Q: The target is an SLH domain-containing protein from Acidobacteriota, possibly just one domain of it.

Target sequence: MPETPKEKLKKMTAWSSDPVLTEAEVDELLGQSSLMDAAGLGPLDEQWTPTYDLNAAAAAGWMIKAGRASELTEVDPPGSGIMTSQVFQNCLTLARVYRAKVRMSLSVR

Starting minibinder: SLSPEETNDLKAEVLEAIAAELPDDDDDDLLIQINQHLQAIAGGDSKDSVEKIVKLADGKGVDVDLVFDRVESFIDAIQ

Co-folded model of the target and the binder:
Amino acid sequence: MPETPKEKLKKMTAWSSDPVLTEAEVDELLGQSSLMDAAGLGPLDEQWTPTYDLNAAAAAGWMIKAGRASELTEVDPPGSGIMTSQVFQNCLTLARVYRAKVRMSLSVR
Amino acid sequence: SLSPEETNDLKAEVLEAIAAELPDDDDDDLLIQINQHLQAIAGGDSKDSVEKIVKLADGKGVDVDLVFDRVESFIDAIQ
């Protein structure tokens, strides 16, 4: 069975793993990443086929998670746990990688 | 020999290079899994982690030799 765009974004962002994303945040990421469909319709058209730039949505999702990870680092300044710093760096890495995939898909001739 | 910051930057570069080989329609949690294995390599658990990365890449039909070369370069650089 094909995954919905929302199910795919949940996997791409590891939404249920700390730092977690809420269901509402996943919905917001999708909405912000809406694209025109194959018929040229946008998200305000009732006939729009839901179409999204999932790489852009995932990059934004990982940036939200990175911000949450950095809050733990700010509470425990230098000398804080290595695991907290590593979580933050992993979030930034994945955000960077998904952002790079967006640039490749938007290549200009 | 690399600092933790330098190691993370190199890991991100390797992951970007591997991601460029992947089809756009194959972006489930694959990048998350590869990132986890690269992190394990940085922590000294290279044998199992390299094999897992190669198996993931092979399962997606990408150039396994290219992926292996990038992972080996990462290992060499962090030692």
């Amino acid at each position: 069975m094909p995954e919905t765009p929302k199910e795919k974004l949940k996997k791409m962002t590891a939404w249920s793993s700390d730092p977690v994303l809420t269901e509402a945040e996943v919905d917001e990421l999708l909405g912000q990443s809406s694209l025109m469909d194959a018929a040229g319709l946008g998200p305000l058209d009732e006939q729009w086929t839901p179409t999204y730039d999932l790489n852009a949505a995932a990059a934004a999702g990982w940036m939200i998670k990175a911000g949450r990870a950095s809050e733990l680092t700010e509470v425990d300044p230098p000398g804080s746990g290595i695991m907290t710093s590593q979580v933050f760096q992993n979030c930034l890495t994945l955000a960077r990688v998904y952002r790079a995939k967006v640039r490749m898909s938007l290549s200009v001739r | 020999s690399l600092s933790p910051e330098e190691t993370n930057d190199l890991k991100a570069e390797v992951l970007e290079a591997i991601a460029a080989e992947l089809p756009d329609d194959d972006d489930d949690d694959l990048l998350i899994q590869i990132n986890q294995h690269l992190q394990a390599i940085a922590g000294g658990d290279s044998k199992d982690s390299v094999e897992k990365i190669v198996k993931l890449a092979d399962g997606k039909g990408v150039d396994v030799d290219l992926v292996f070369d990038r992972v080996e370069s990462f290992i060499d650089a962090i030692q």

A: The structures here, and every verdict on whether a swap helps, hurts or leaves binding alone, come from computation rather than measurement.

Q: What happens with Asp29→Gly in the binder's loop and Asn35→Phe in its second helix?

A: The variant is expected to be a stronger binder, and it becomes the parent. Asn35 only grazes the target's Asn90, Thr93 and Leu94, whereas Phe35 rests against all three. Position 29 stays marginal, just brushing the target's Lys11. Elsewhere, the binder's Asp24 and Asp27 gain hydrogen bonds to the target's Ser105 and Tyr98, while its Lys11 loses one to Asn90. The ring plausibly fills underused space, but the swaps come together, so neither can claim the credit.

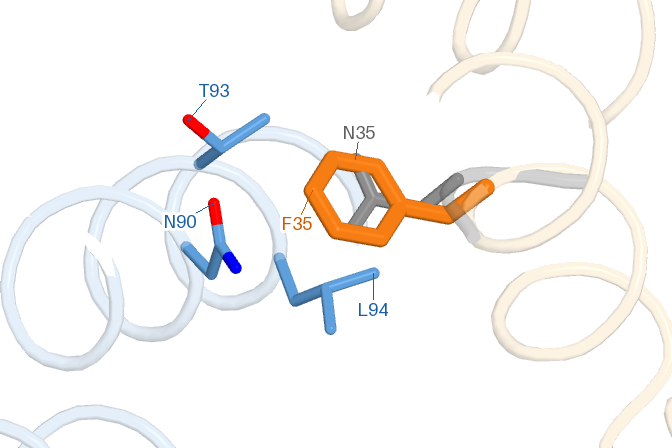
Asn35→Phe beside Asn90, Thr93 and Leu94, with the old side chain gray, the new one orange and target residues blue. The close-ups each come from a single predicted structure, whose polar contacts are dashed; the discussion ignores those that don't recur across predictions.

Q: And Asp27→Arg, in the loop?

A: This is expected to be a much weaker binder. The parent's Asp27 lies against the target's Met12 and Tyr98 and hydrogen-bonds to the tyrosine. With arginine, no reliable binding arrangement emerges. A long, positive side chain probably cannot stand in for a short hydrogen-bond acceptor here.

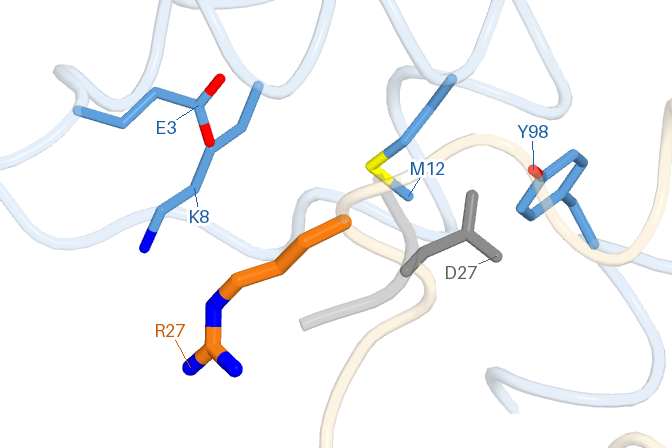
Asp27→Arg with the target's Glu3, Lys8, Met12 and Tyr98.

Q: What about Leu31→Ser with Phe35→Tyr, both in the second helix?

A: Predicted binding falls sharply, and the binder's placement becomes uncertain. In the parent, Leu31 leans on the target's Tyr98 and Phe35 covers Asn90, Thr93 and Leu94. Serine removes most of a hydrophobic side chain, while tyrosine adds a hydroxyl that needs room and a partner. Either could be responsible.

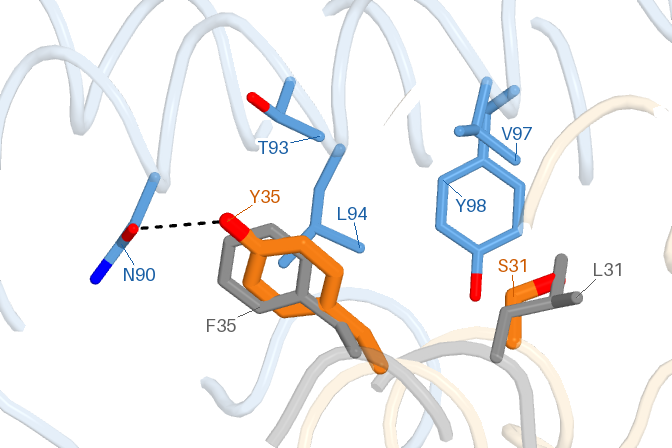
Phe35→Tyr and Leu31→Ser with the target's Asn90, Thr93, Leu94, Val97 and Tyr98.

Q: How do the loop swaps Leu22→Lys and Asp27→Met fare?

A: Together they give what is expected to be a far weaker binder, with no dependable fit to the target. Leu22 only skims the target's Lys101, so a lysine there might bring like charges together. Methionine, meanwhile, lacks the carboxylate with which Asp27 bonds to the target's Tyr98.

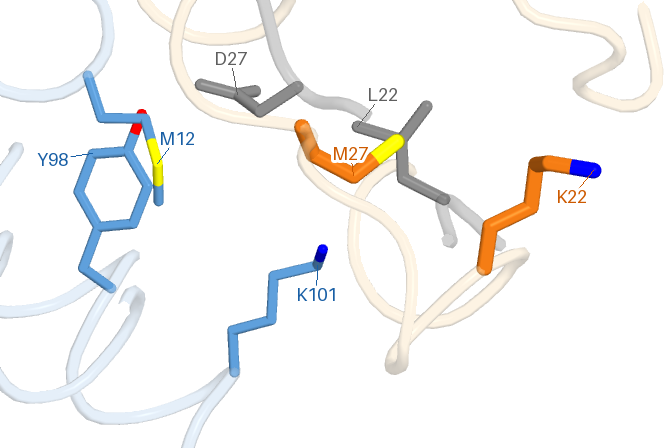
Asp27→Met and Leu22→Lys, overlaid on the parent's pose, with the target's Met12, Tyr98 and Lys101.

Q: Suppose the binder takes Glu13→Arg in its first helix, along with Phe35→Arg?

A: A much weaker binder is the prediction, and the variant cannot be placed with confidence. Glu13 makes only glancing contact with the target's Arg96, but arginine there could repel it. At position 35, a charged group replaces the ring beside the target's hydrophobic Leu94, which may be costly too.

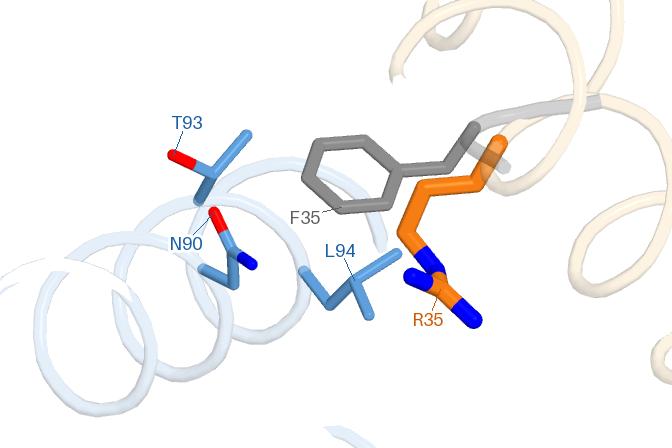
Phe35→Arg, overlaid on the parent's pose, with the target's Asn90, Thr93 and Leu94.

Q: What comes of Glu16→Asn in the first helix and Asp24→Ser in the loop?

A: The pair is expected to weaken binding greatly. Glu16 forms a salt bridge with the target's Arg96 and sits against Val97 and Ala100; the shorter, neutral asparagine loses the bridge and hardly reaches the other two. Serine likewise gives up Asp24's salt bridge to the target's Lys101 and its hydrogen bond to Ser105. Lost charge pairing is a likely cause, though neither swap is isolated.

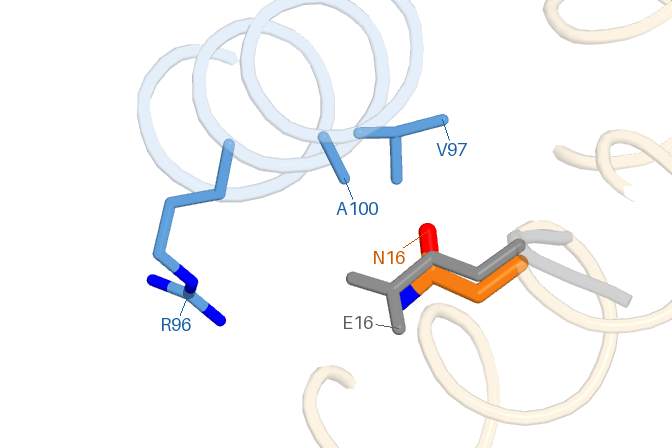
Glu16→Asn with the target's Arg96, Val97 and Ala100.

Q: And Asn8→Glu, early in the first helix?

A: The variant is expected to bind about as well as the parent, which stays. Asn8 hydrogen-bonds to the target's Thr93, while Glu8 rests against Gln89 instead, and the binder's Glu16 adds contact with Arg96. The exchange looks roughly even.

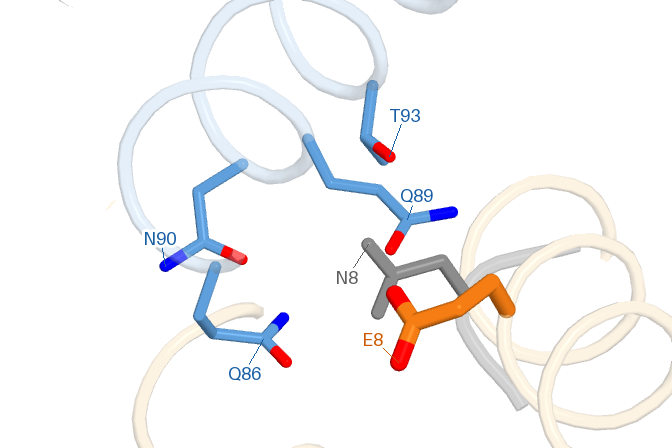
Asn8→Glu with the target's Gln86, Gln89, Asn90 and Thr93.

Q: What do Glu13→Asp and Leu15→Asp do in that helix?

A: They are expected to make a far weaker binder, and no trustworthy complex emerges. Leu15 normally meets the target's Val97, a hydrophobic pairing that aspartate would suit poorly. Glu13 has little contact to lose, although aspartate at either position also favors a helix less than the residue it replaces.

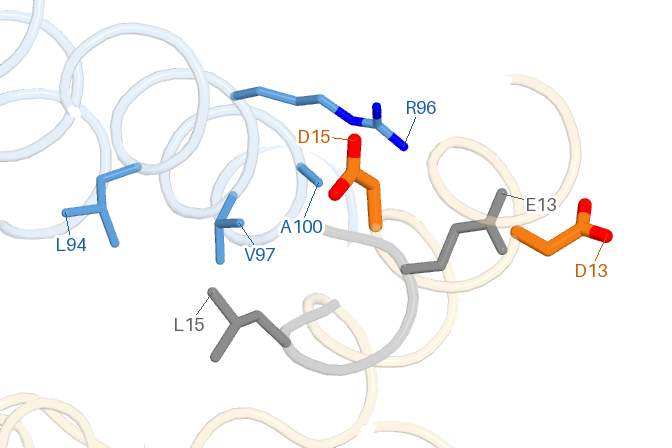
Leu15→Asp and Glu13→Asp, overlaid on the parent's pose, with the target's Leu94, Arg96, Val97 and Ala100.

Q: How about Glu16→Pro?

A: Binding is predicted to be much weaker, with the arrangement left unresolved. Proline cannot reproduce Glu16's salt bridge to the target's Arg96. It also lacks the backbone hydrogen that a helix uses for bonding, so it may distort the stretch facing Val97 and Ala100.

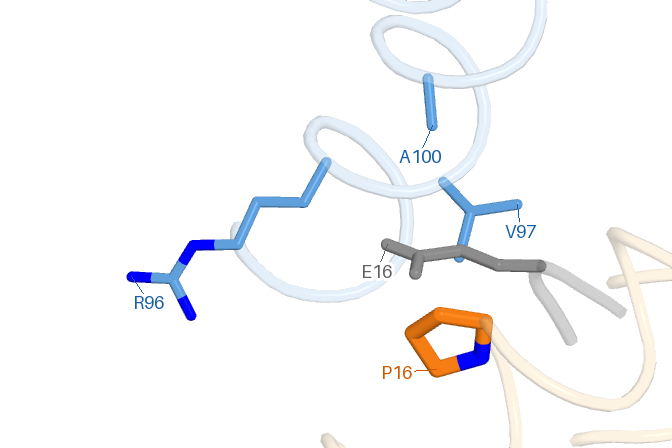
Glu16→Pro with the target's Arg96, Val97 and Ala100.

Q: What if Ala12→Leu in the first helix accompanies Asp24→Glu?

A: That is expected to be a much weaker binder. Leu12 extends alanine's contact with the target's Arg96 to Thr93 and Val97, but the binder's Glu16 loses its bridge to Arg96 and its contact with Val97, perhaps through crowding. Glu24 keeps the negative charge yet loses Asp24's bonds to the target's Lys101 and Ser105. A longer side chain can evidently add contacts while the design as a whole loses ground.

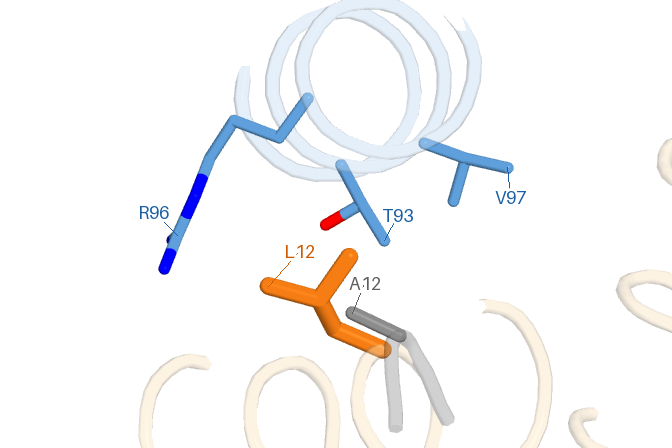
Ala12→Leu with the target's Thr93, Arg96 and Val97.

Q: And Ile32→Val, in the second helix?

A: This one is expected to be a stronger binder, and it takes over as the parent. Ile32 touches the target's Met12, Ala14, Trp62 and Leu94; valine, one carbon smaller, keeps Met12 and Trp62. The binder's Asn8 gains hydrogen bonds to the target's Gln86, Asn90 and the backbone of Gln89, while its Asp24 loses the bond to Ser105. The smaller side chain may let the helices settle more comfortably, though its own contacts do not explain the gain.

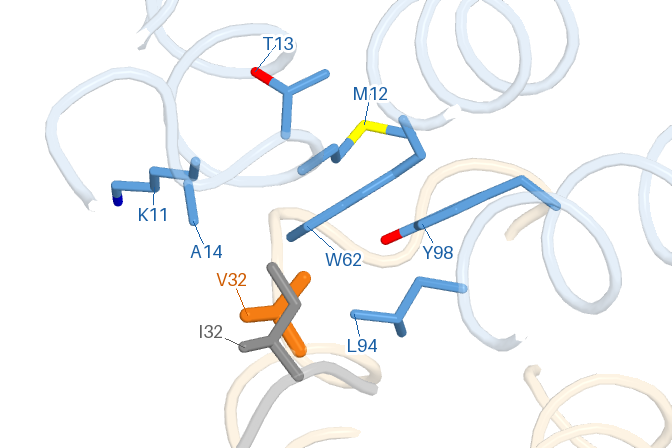
Ile32→Val with the target's Lys11, Met12, Thr13, Ala14, Trp62, Leu94 and Tyr98.

Q: From that parent, what follows from Asp9→Glu in the first helix and Asp27→Ser?

A: A weaker binder is expected. Glu9 preserves the salt bridge to the target's Arg96, but Ser27 leaves Tyr98 and lies against Lys8. The binder's Asp26 picks up a hydrogen bond to Tyr98, yet its Asp25 loses those to Asn55, Lys101 and Ser105. The rearranged loop is the likelier cause, though the swaps are not separated.

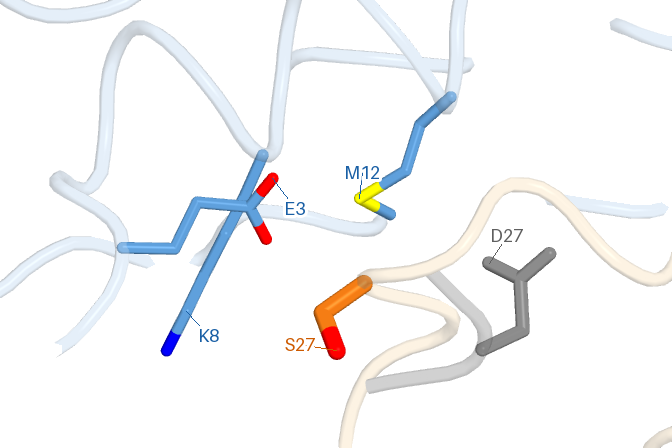
Asp27→Ser, with the parent overlaid on the variant's pose, near the target's Glu3, Lys8 and Met12.

Q: What does Leu15→Glu do?

A: It is expected to make a far weaker binder. Leucine's contact with the target's Val97 gives way to a faint touch on Thr93, and the binder shifts. Some new contacts form, but its Asn8 loses the hydrogen bonds to Gln86, Gln89 and Asn90. Together with the earlier Asp15 variant, this suggests that a negative charge is ill suited to the spot beside Val97.

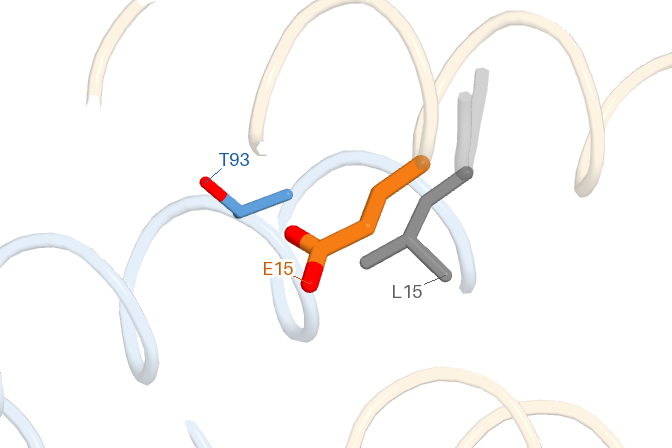
Leu15→Glu, with the parent overlaid on the variant's pose, near the target's Thr93.

Q: How does Glu16→Phe fare with Asp28→Ala in the loop?

A: Predicted binding drops steeply. Phe16 still covers the target's Val97 and Ala100 but cannot form the salt bridge to Arg96. Ala28 relieves a like-charge encounter with the target's Glu3, at the price of a salt bridge to its Lys11. The binder's Ala12 and Ala20 also lose contact with Arg96 and Met104. Retaining nonpolar contact at position 16 does not appear to offset these losses.

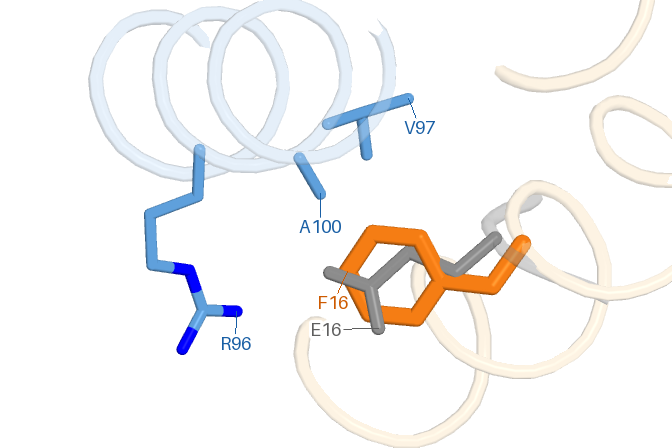
Glu16→Phe with the target's Arg96, Val97 and Ala100.

Q: And Ala20→Ser, late in the first helix, with Asp27→Met?

A: The result is expected to be a weaker binder. Ser20 rests on the target's Met104 just as alanine does. Met27, however, gives up Tyr98 and finds no lasting partner, and the binder's Asp25 loses its bonds to Asn55, Lys101 and Ser105. The contacts point toward the loop, without clearing the serine.

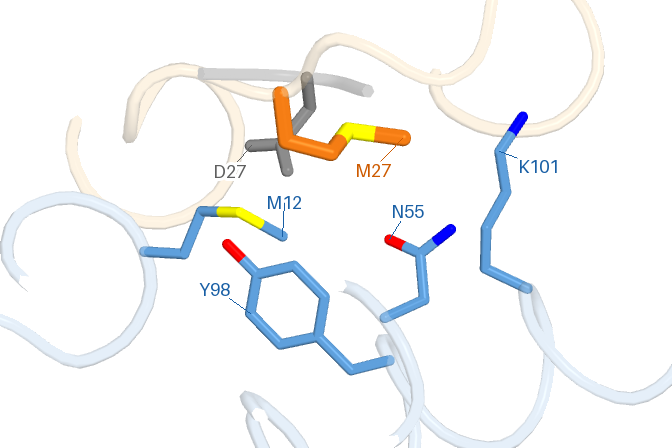
Asp27→Met with the target's Met12, Asn55, Tyr98 and Lys101.

Q: What about Asp27→Leu by itself?

A: It too is expected to bind more weakly. Leucine is close to aspartate in shape but cannot hydrogen-bond to the target's Tyr98, and it makes no consistent contact. The backbone of the binder's Asp25 again loses its bonds to Asn55 and Lys101. Since this swap stands alone, it suggests that Asp27 helps hold the surrounding loop against the target.

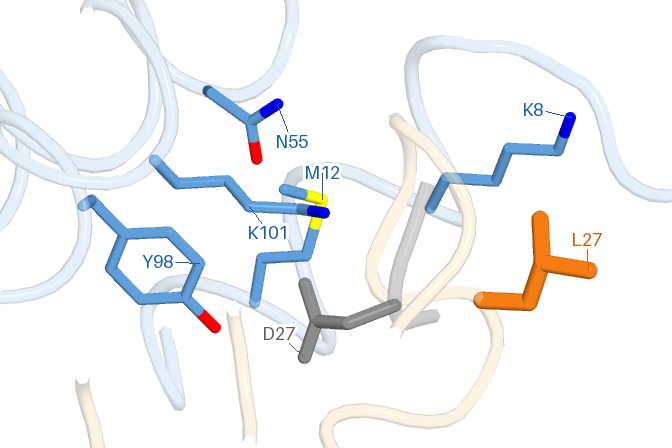
Asp27→Leu with the target's Lys8, Met12, Asn55, Tyr98 and Lys101.

Q: And Asp9→Asn?

A: Expected binding is essentially unchanged, so the parent stays. The salt bridge to the target's Arg96 becomes a hydrogen bond, while the binder's Asp28 and Gln39 lose their links to Lys11 and Asn90. A neutral polar partner for the arginine seems sufficient at this position.

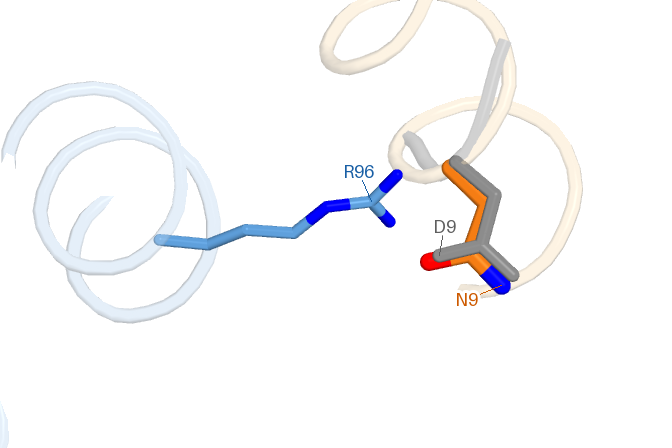
Asp9→Asn with the target's Arg96.

Q: What happens with Gln39→Tyr, in the second helix?

A: The variant is expected to be a much weaker binder. Gln39 hydrogen-bonds to the target's Asn90, whereas tyrosine lies against Asn90 and bonds to Gln86. The binder's Asn8 loses its own bonds to Gln86 and Thr93, and its Asp25 loses one to Asn55. The bulky ring may disturb the polar network that both helices share.

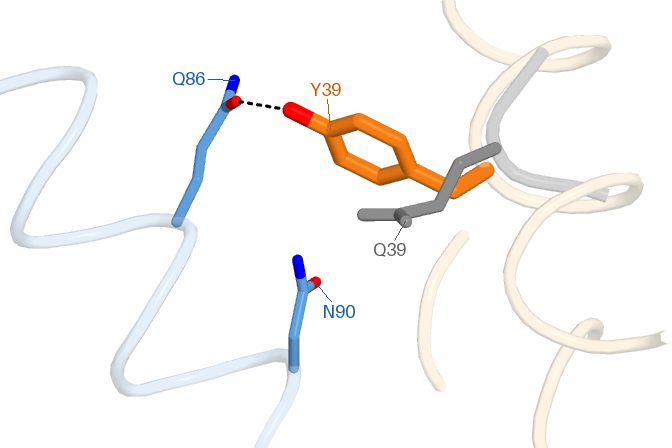
Gln39→Tyr with the target's Gln86 and Asn90.

Q: How does Glu13→Tyr turn out?

A: A weaker binder is predicted. Glu13 just grazes the target's Arg96, and tyrosine makes no persistent contact with the target. Such a small change in contacts does not explain the decline.

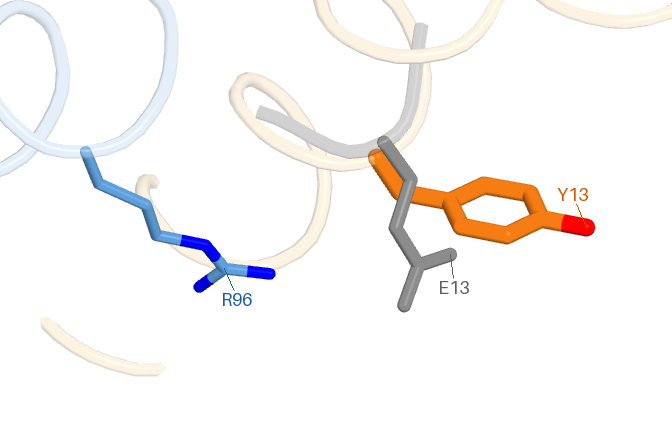
Glu13→Tyr with the target's Arg96.

Q: Which design is best overall?

A: The one carrying Asp29→Gly, Ile32→Val and Asn35→Phe. It is expected to be a much stronger binder than the starting design, and its interface is predicted with confidence.

Its sequence: SLSPEETNDLKAEVLEAIAAELPDDDDDGLLVQIFQHLQAIAGGDSKDSVEKIVKLADGKGVDVDLVFDRVESFIDAIQ

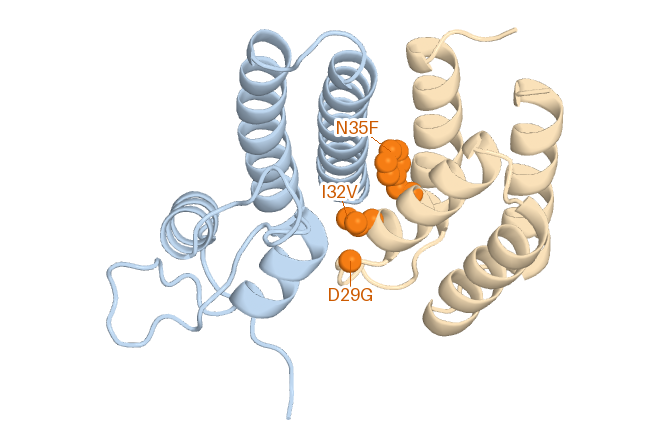
The final complex, with the target pale blue, the binder pale orange and the side chains that differ from the start as orange spheres.

Q: What does this target want from a binder?

A: The predictions favor hydrophobic contacts flanked by well-placed polar ones. On the binder, that means Leu15 against the target's Val97, Leu31 against Tyr98 and Lys101, a compact Val32 against Met12 and Trp62, and Phe35 over Asn90, Thr93 and Leu94. The evidence for Leu31 and Phe35 comes only from paired swaps.

Among the binder's polar residues, they favor Glu16 bridging to the target's Arg96, and Asp27 bonding to Tyr98 within an acidic loop that faces the target's lysines. Asn8 and Gln39 supply hydrogen bonds around Asn90, and position 9 accepts either aspartate or asparagine.

The predictions disfavor a negative charge at position 15, proline at 16, arginine or hydrophobic side chains at 27, and tyrosine at 13 or 39. Variants that enlarge Ala12 or replace Asp24 also fare poorly, though only in combinations. A new contact is worth little in these models if it displaces hydrogen bonds and salt bridges nearby.